Q: A histidine on an exposed strand marks this site on RNA 2',3'-cyclic phosphodiesterase from Desulfarculaceae. The target's sequence is: MRLFVALELPAAVKDHARAVIDRLRGAGADVKWLDAATMHVTLKFMGEVDQALLGDVRRALAGATAGFGPLELRVGGCGVFPSPRRPNVVWLGIDGQAQRLAALAGRVDQALAQATGLPREKRPFTPHLTIGRVRQGRGSAQEALSLAVGALAELSGPAFQARAARLVQSTLTPRGAIHKPIDEYPLA

The 65-residue minibinder starts as: MEPDFILDDDELEDIIERKLADGADYTRVPYYERLPDGRYLVNLKAYRSQDGYVLYTIESWEKLD

How do they fit together?

A: Every structure and binding outcome here is computed, and none is measured. Binder D51 hydrogen-bonds to that histidine, target H128, while binder Q50 and Y53 touch nearby surfaces. Several acidic binder residues pair with target arginines and lysines.

Q: In the first round, does E13->N/Y53->R hurt binding?

A: Yes, predicted binding falls sharply. Originally, binder E13 forms a salt bridge with target R133, and Y53 rests against target V89, T130 and R133. The variant cannot be placed reliably. Removing an acid and adding a positive charge near R133 could both contribute.

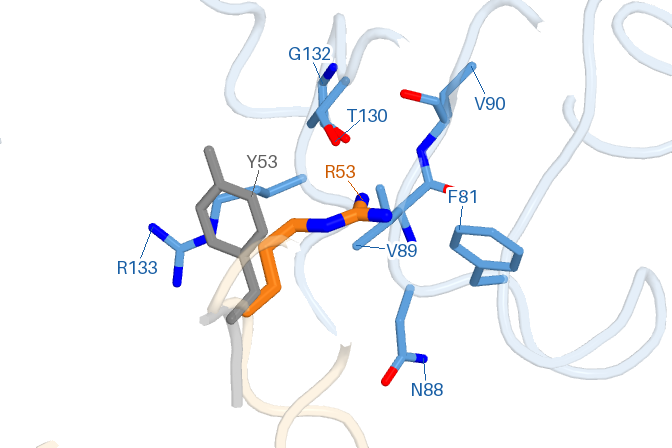
Y53->R is overlaid on the earlier pose near target V89, T130 and R133, with the old side chain gray, the new one orange and target residues blue. These views use one predicted model apiece and draw its polar contacts as dashes; the discussion ignores those that don't recur across predictions.

Q: Does Y53->Q alone sacrifice binding strength?

A: Yes, much of the predicted strength goes, and no dependable pose remains. Since neutral glutamine also fares badly, the patch around target V89 probably needs the broad aromatic ring.

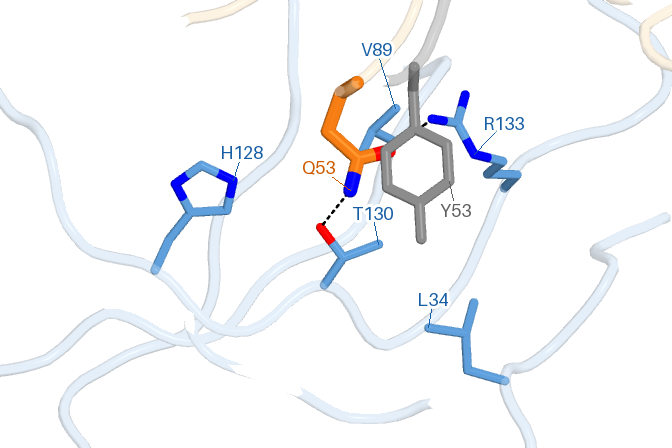
Y53->Q is shown with target V89, T130 and R133.

Q: What happens when the binder carries Q50->R?

A: Modelled binding deteriorates badly. Binder Q50 lies against target E121 and hydrogen-bonds to the backbone of R123, P124 and T126. Arginine yields no convincing complex, perhaps because it is longer and lacks the amide's ability to both donate and accept hydrogen bonds.

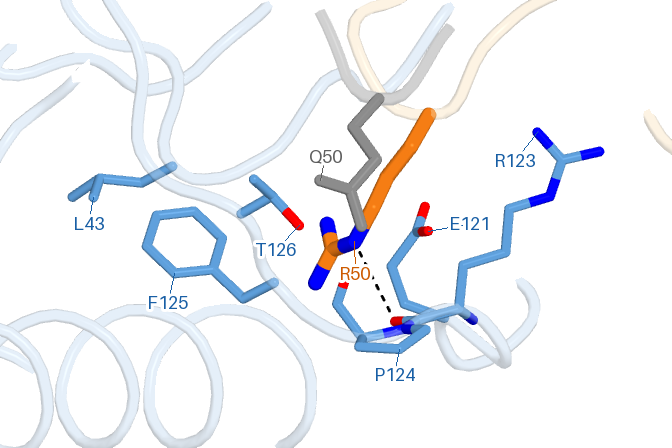
Q50->R is shown with target E121, R123, P124 and T126.

Q: Would you keep D9->S or drop it?

A: Keep it; predicted binding improves, making this the current lead. Binder D9 touches target R135 and Q136, while serine retains only R135. Elsewhere, however, binder D4 gains a hydrogen bond to target G139's backbone, and binder F5 and L7 engage target R86. Removing a charge from this acidic loop may let it settle better.

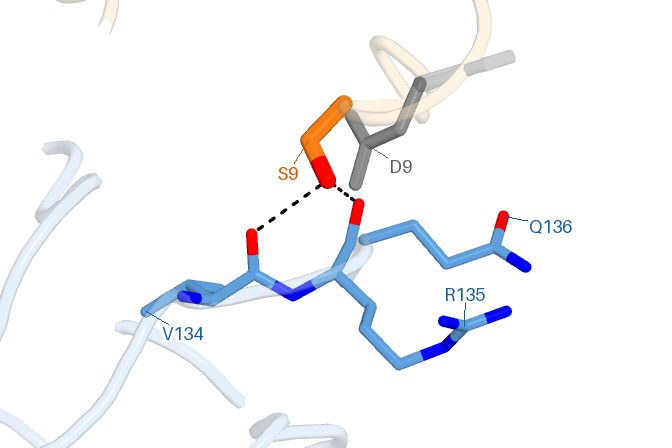
D9->S is shown with target V134, R135 and Q136.

Q: Does S49->A hurt binding?

A: No, predicted binding is essentially unchanged, so serine stays. Either residue on this binder strand only grazes target R123, suggesting the hydroxyl contributes little.

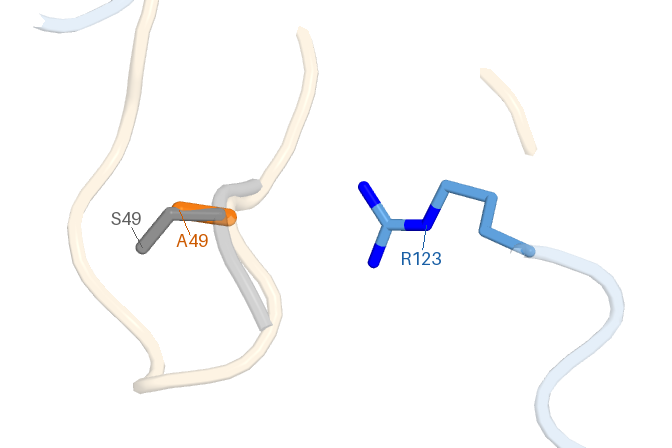
S49->A is shown with target R123.

Q: Does I58->D sacrifice strength?

A: Yes, the computed loss is large. Binder I58, on the third strand, leans against target R86, and the variant has no trustworthy placement. Although aspartate could pair with arginine, this position apparently needs nonpolar packing, possibly for the binder's own fold too.

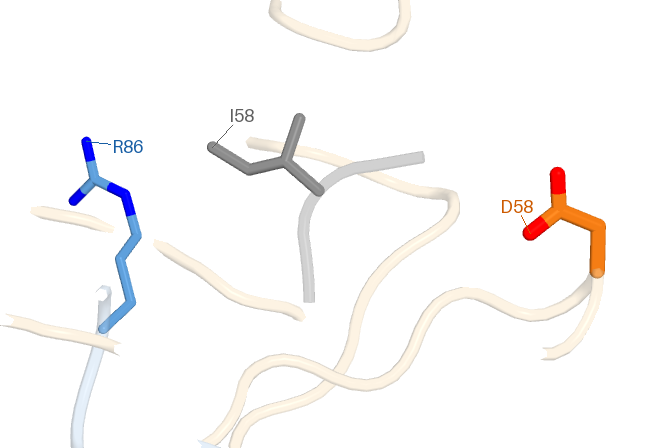
I58->D is overlaid on the earlier pose beside target R86.

Q: What happens with L55->M?

A: Binding is expected to stay level, and leucine remains. Both side chains nestle against target F81, N88 and V89, so similar hydrophobic bulk seems sufficient.

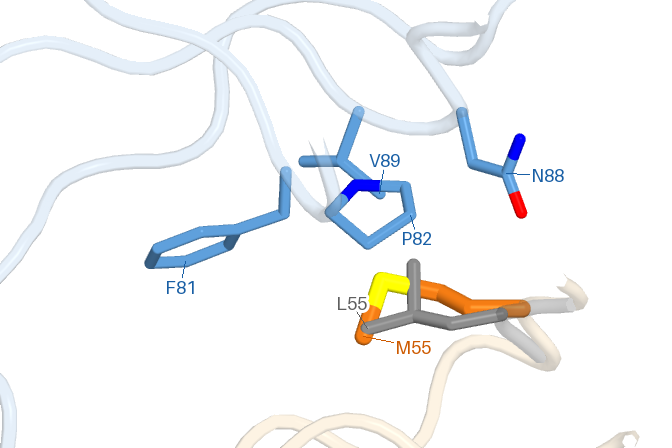
L55->M is shown with target F81, N88 and V89.

Q: Would you keep D22->N/Y47->W?

A: Yes; modelled binding improves, and both substitutions join the current lead. Each original residue makes only glancing contact. Now N22, on the binder's helix, hydrogen-bonds to the backbone of target E48, and W47, on its second strand, sets a larger ring against target P82. Neither is tried alone, so the credit cannot be divided.

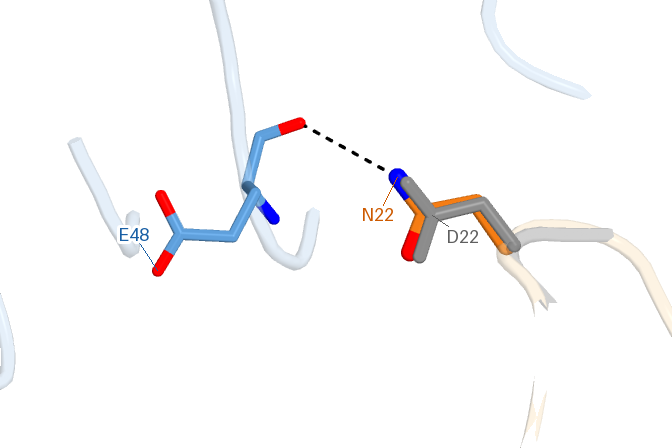
D22->N is shown with target E48.

Q: Does D51->I hurt binding?

A: Yes, severely, according to the prediction. Binder D51 sits against target T42 and H128 and hydrogen-bonds to H128 and T130. Isoleucine's side chain cannot make those bonds, which may be why no reliable pose emerges.

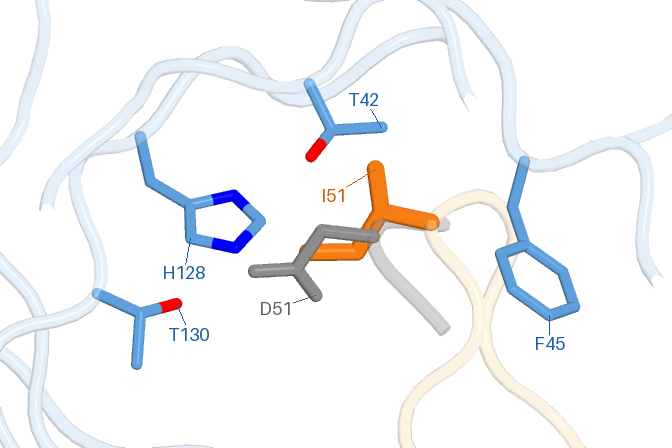
D51->I is shown with target T42, H128 and T130.

Q: Does V54->Y sacrifice strength?

A: No, predicted strength is preserved, though valine stays. Both residues merely brush target N88 from the binder's third strand, so the added ring seems to find little to grip.

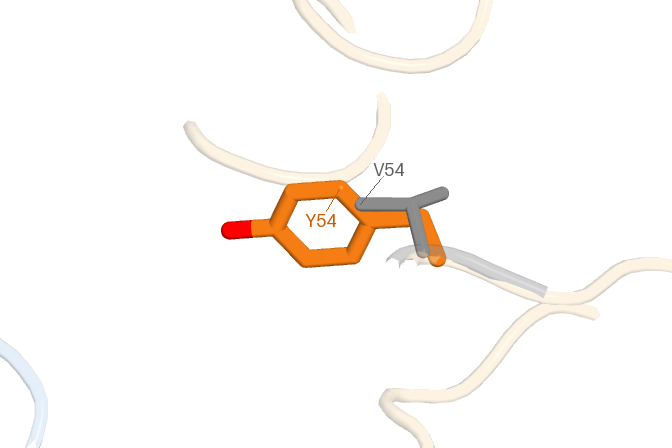
V54->Y is shown with no target residue close enough to draw.

Q: What happens with Q50->N?

A: Computed binding deteriorates, though less than with arginine. Asparagine still hydrogen-bonds to target R123 and the P124 backbone, but loses glutamine's contacts with E121 and T126. One carbon shorter, it probably cannot span this target loop.

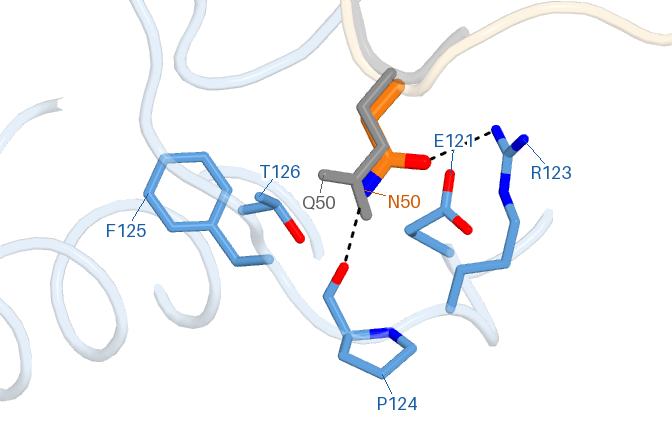
Q50->N is shown with target E121, R123, P124 and T126.

Q: Would you keep S9->D/S49->D?

A: Drop it; predicted binding suffers greatly. In the current lead, binder S9 hydrogen-bonds to the backbone of target V134 and R135. Aspartate loses those bonds, and binder F5 and L7 let go of target R86. Binder D49, like the serine before it, hardly reaches the target. The result agrees with the earlier preference for S9, but D49 may share the blame.

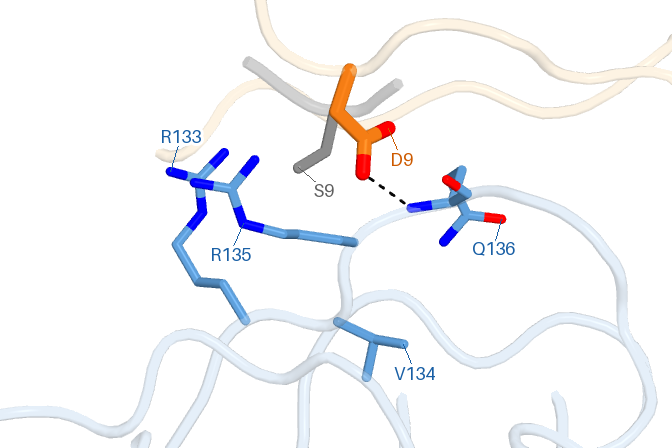
S9->D is shown with target V134, R135 and Q136.

Q: Does G52->W hurt binding?

A: Yes, modelled binding drops steeply, leaving no credible pose. Binder G52 only skims target R2 and F45, but it lies between binder D51 and Y53. Tryptophan may crowd the site or distort the turn that positions those neighbours.

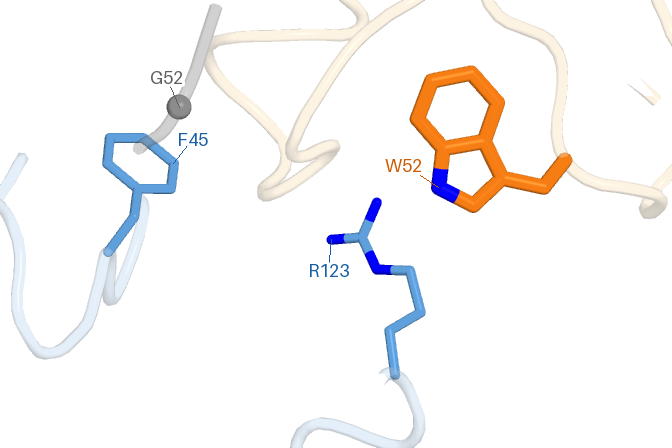
G52->W is overlaid on the earlier pose near target F45 and R123.

Q: Does L55->P sacrifice strength?

A: Yes, a heavy loss is predicted. Leucine covers target F81, N88 and V89, whereas the proline variant has no dependable placement. Methionine is tolerated here, so the likely problem is proline, whose ring restricts the backbone and removes a hydrogen-bond donor from the strand.

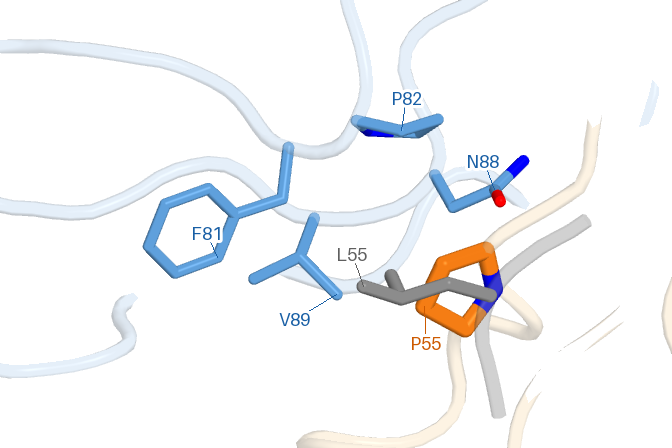
L55->P is overlaid on the earlier pose near target F81, N88 and V89.

Q: What happens with S9->Q?

A: Predicted binding stays level, so serine is retained. Glutamine keeps the backbone-to-backbone bond with target R135 and packs against V134 and R135, though serine's side-chain hydrogen bonds are gone. Being uncharged may matter more here than being small.

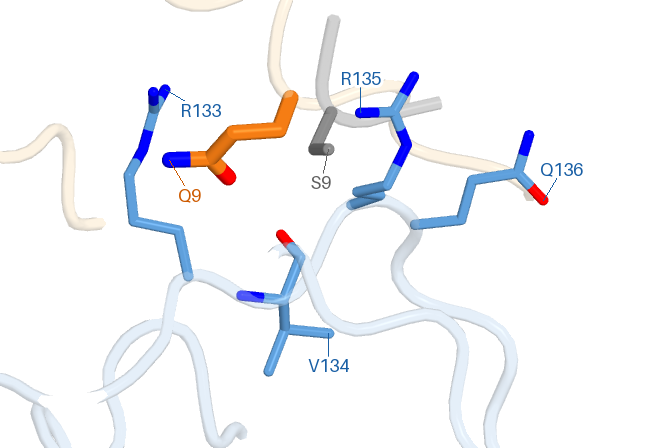
S9->Q is shown with target V134 and R135.

Q: Would you keep E2->D?

A: Either way; computed binding hardly shifts, and the current lead keeps glutamate. Binder E2 forms salt bridges with target R85 and R86, while the shorter aspartate reaches only R85. The bridge to R86 appears dispensable.

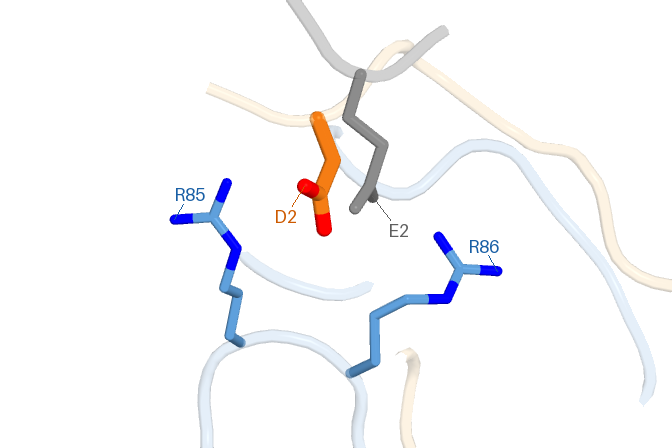
E2->D is shown with target R85 and R86.

Q: Does D8->G hurt binding?

A: No, it is predicted to help, and it enters the current lead. Binder D8 scarcely meets target R135 and Q136, whereas G8 bonds backbone to backbone with Q136. Binder L7 gains a similar bond with target G137, while binder S9 shifts from target V134 and R135 toward Q136. Glycine's flexibility, or the loss of another charge, may let the two chains align.

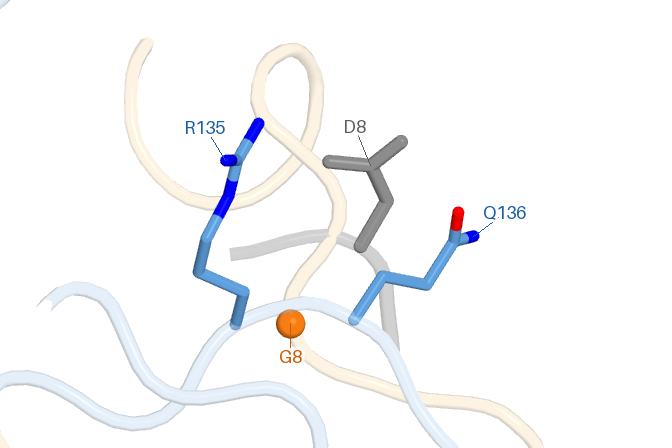
D8->G is shown with target R135 and Q136.

Q: Does L7->K sacrifice strength?

A: Yes, expected strength falls a long way. Leucine rests against target R86, and lysine brings a like charge beside it. Lysine keeps the backbone bond to target G137 and touches G139 and Q142, but binder F5 and G8 lose their hydrogen bonds to target R86 and Q136. Repulsion plausibly displaces the loop.

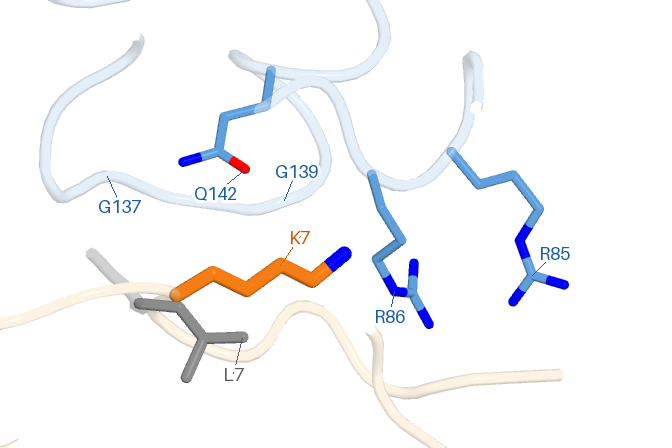
L7->K is shown with target R86, G137, G139 and Q142.

Q: Which design ranks best overall?

A: The one carrying D8->G/D9->S/D22->N/Y47->W, which has a confidently modelled interface and is predicted to bind far better than the start. Its sequence is: MEPDFILGSDELEDIIERKLANGADYTRVPYYERLPDGRYLVNLKAWRSQDGYVLYTIESWEKLD

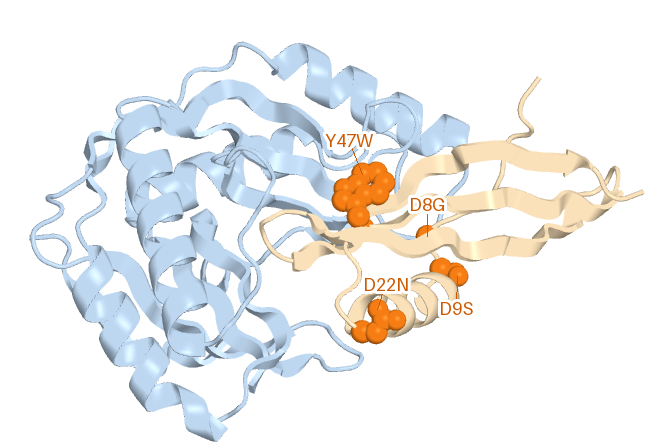
The whole final complex shows the target in pale blue, the binder in pale orange and the side chains that differ from the start as orange spheres.

Q: What does this target want from a binder?

A: The predictions favor a closely fitted central segment: glutamine at binder position 50 to reach the target backbone from R123 to T126, aspartate at 51 for target H128 and T130, glycine at 52, and tyrosine at 53 against target V89 and R133. They also favor hydrophobic side chains at 55, facing target F81 and V89, and at 7 and 58, facing target R86.

In the binder's opening loop, glycine at 8 and a neutral polar residue at 9 suit the target's loop around Q136. Binder N22 and W47 are favored as a pair.

The predictions argue against positive charge at binder positions 7, 50 and 53, a shorter amide at 50, bulk at 52 and proline at 55. Although the site is rich in arginine, acids are no general remedy: aspartate is disfavored at 8, 9 and 58, where backbone fit and packing seem to count for more.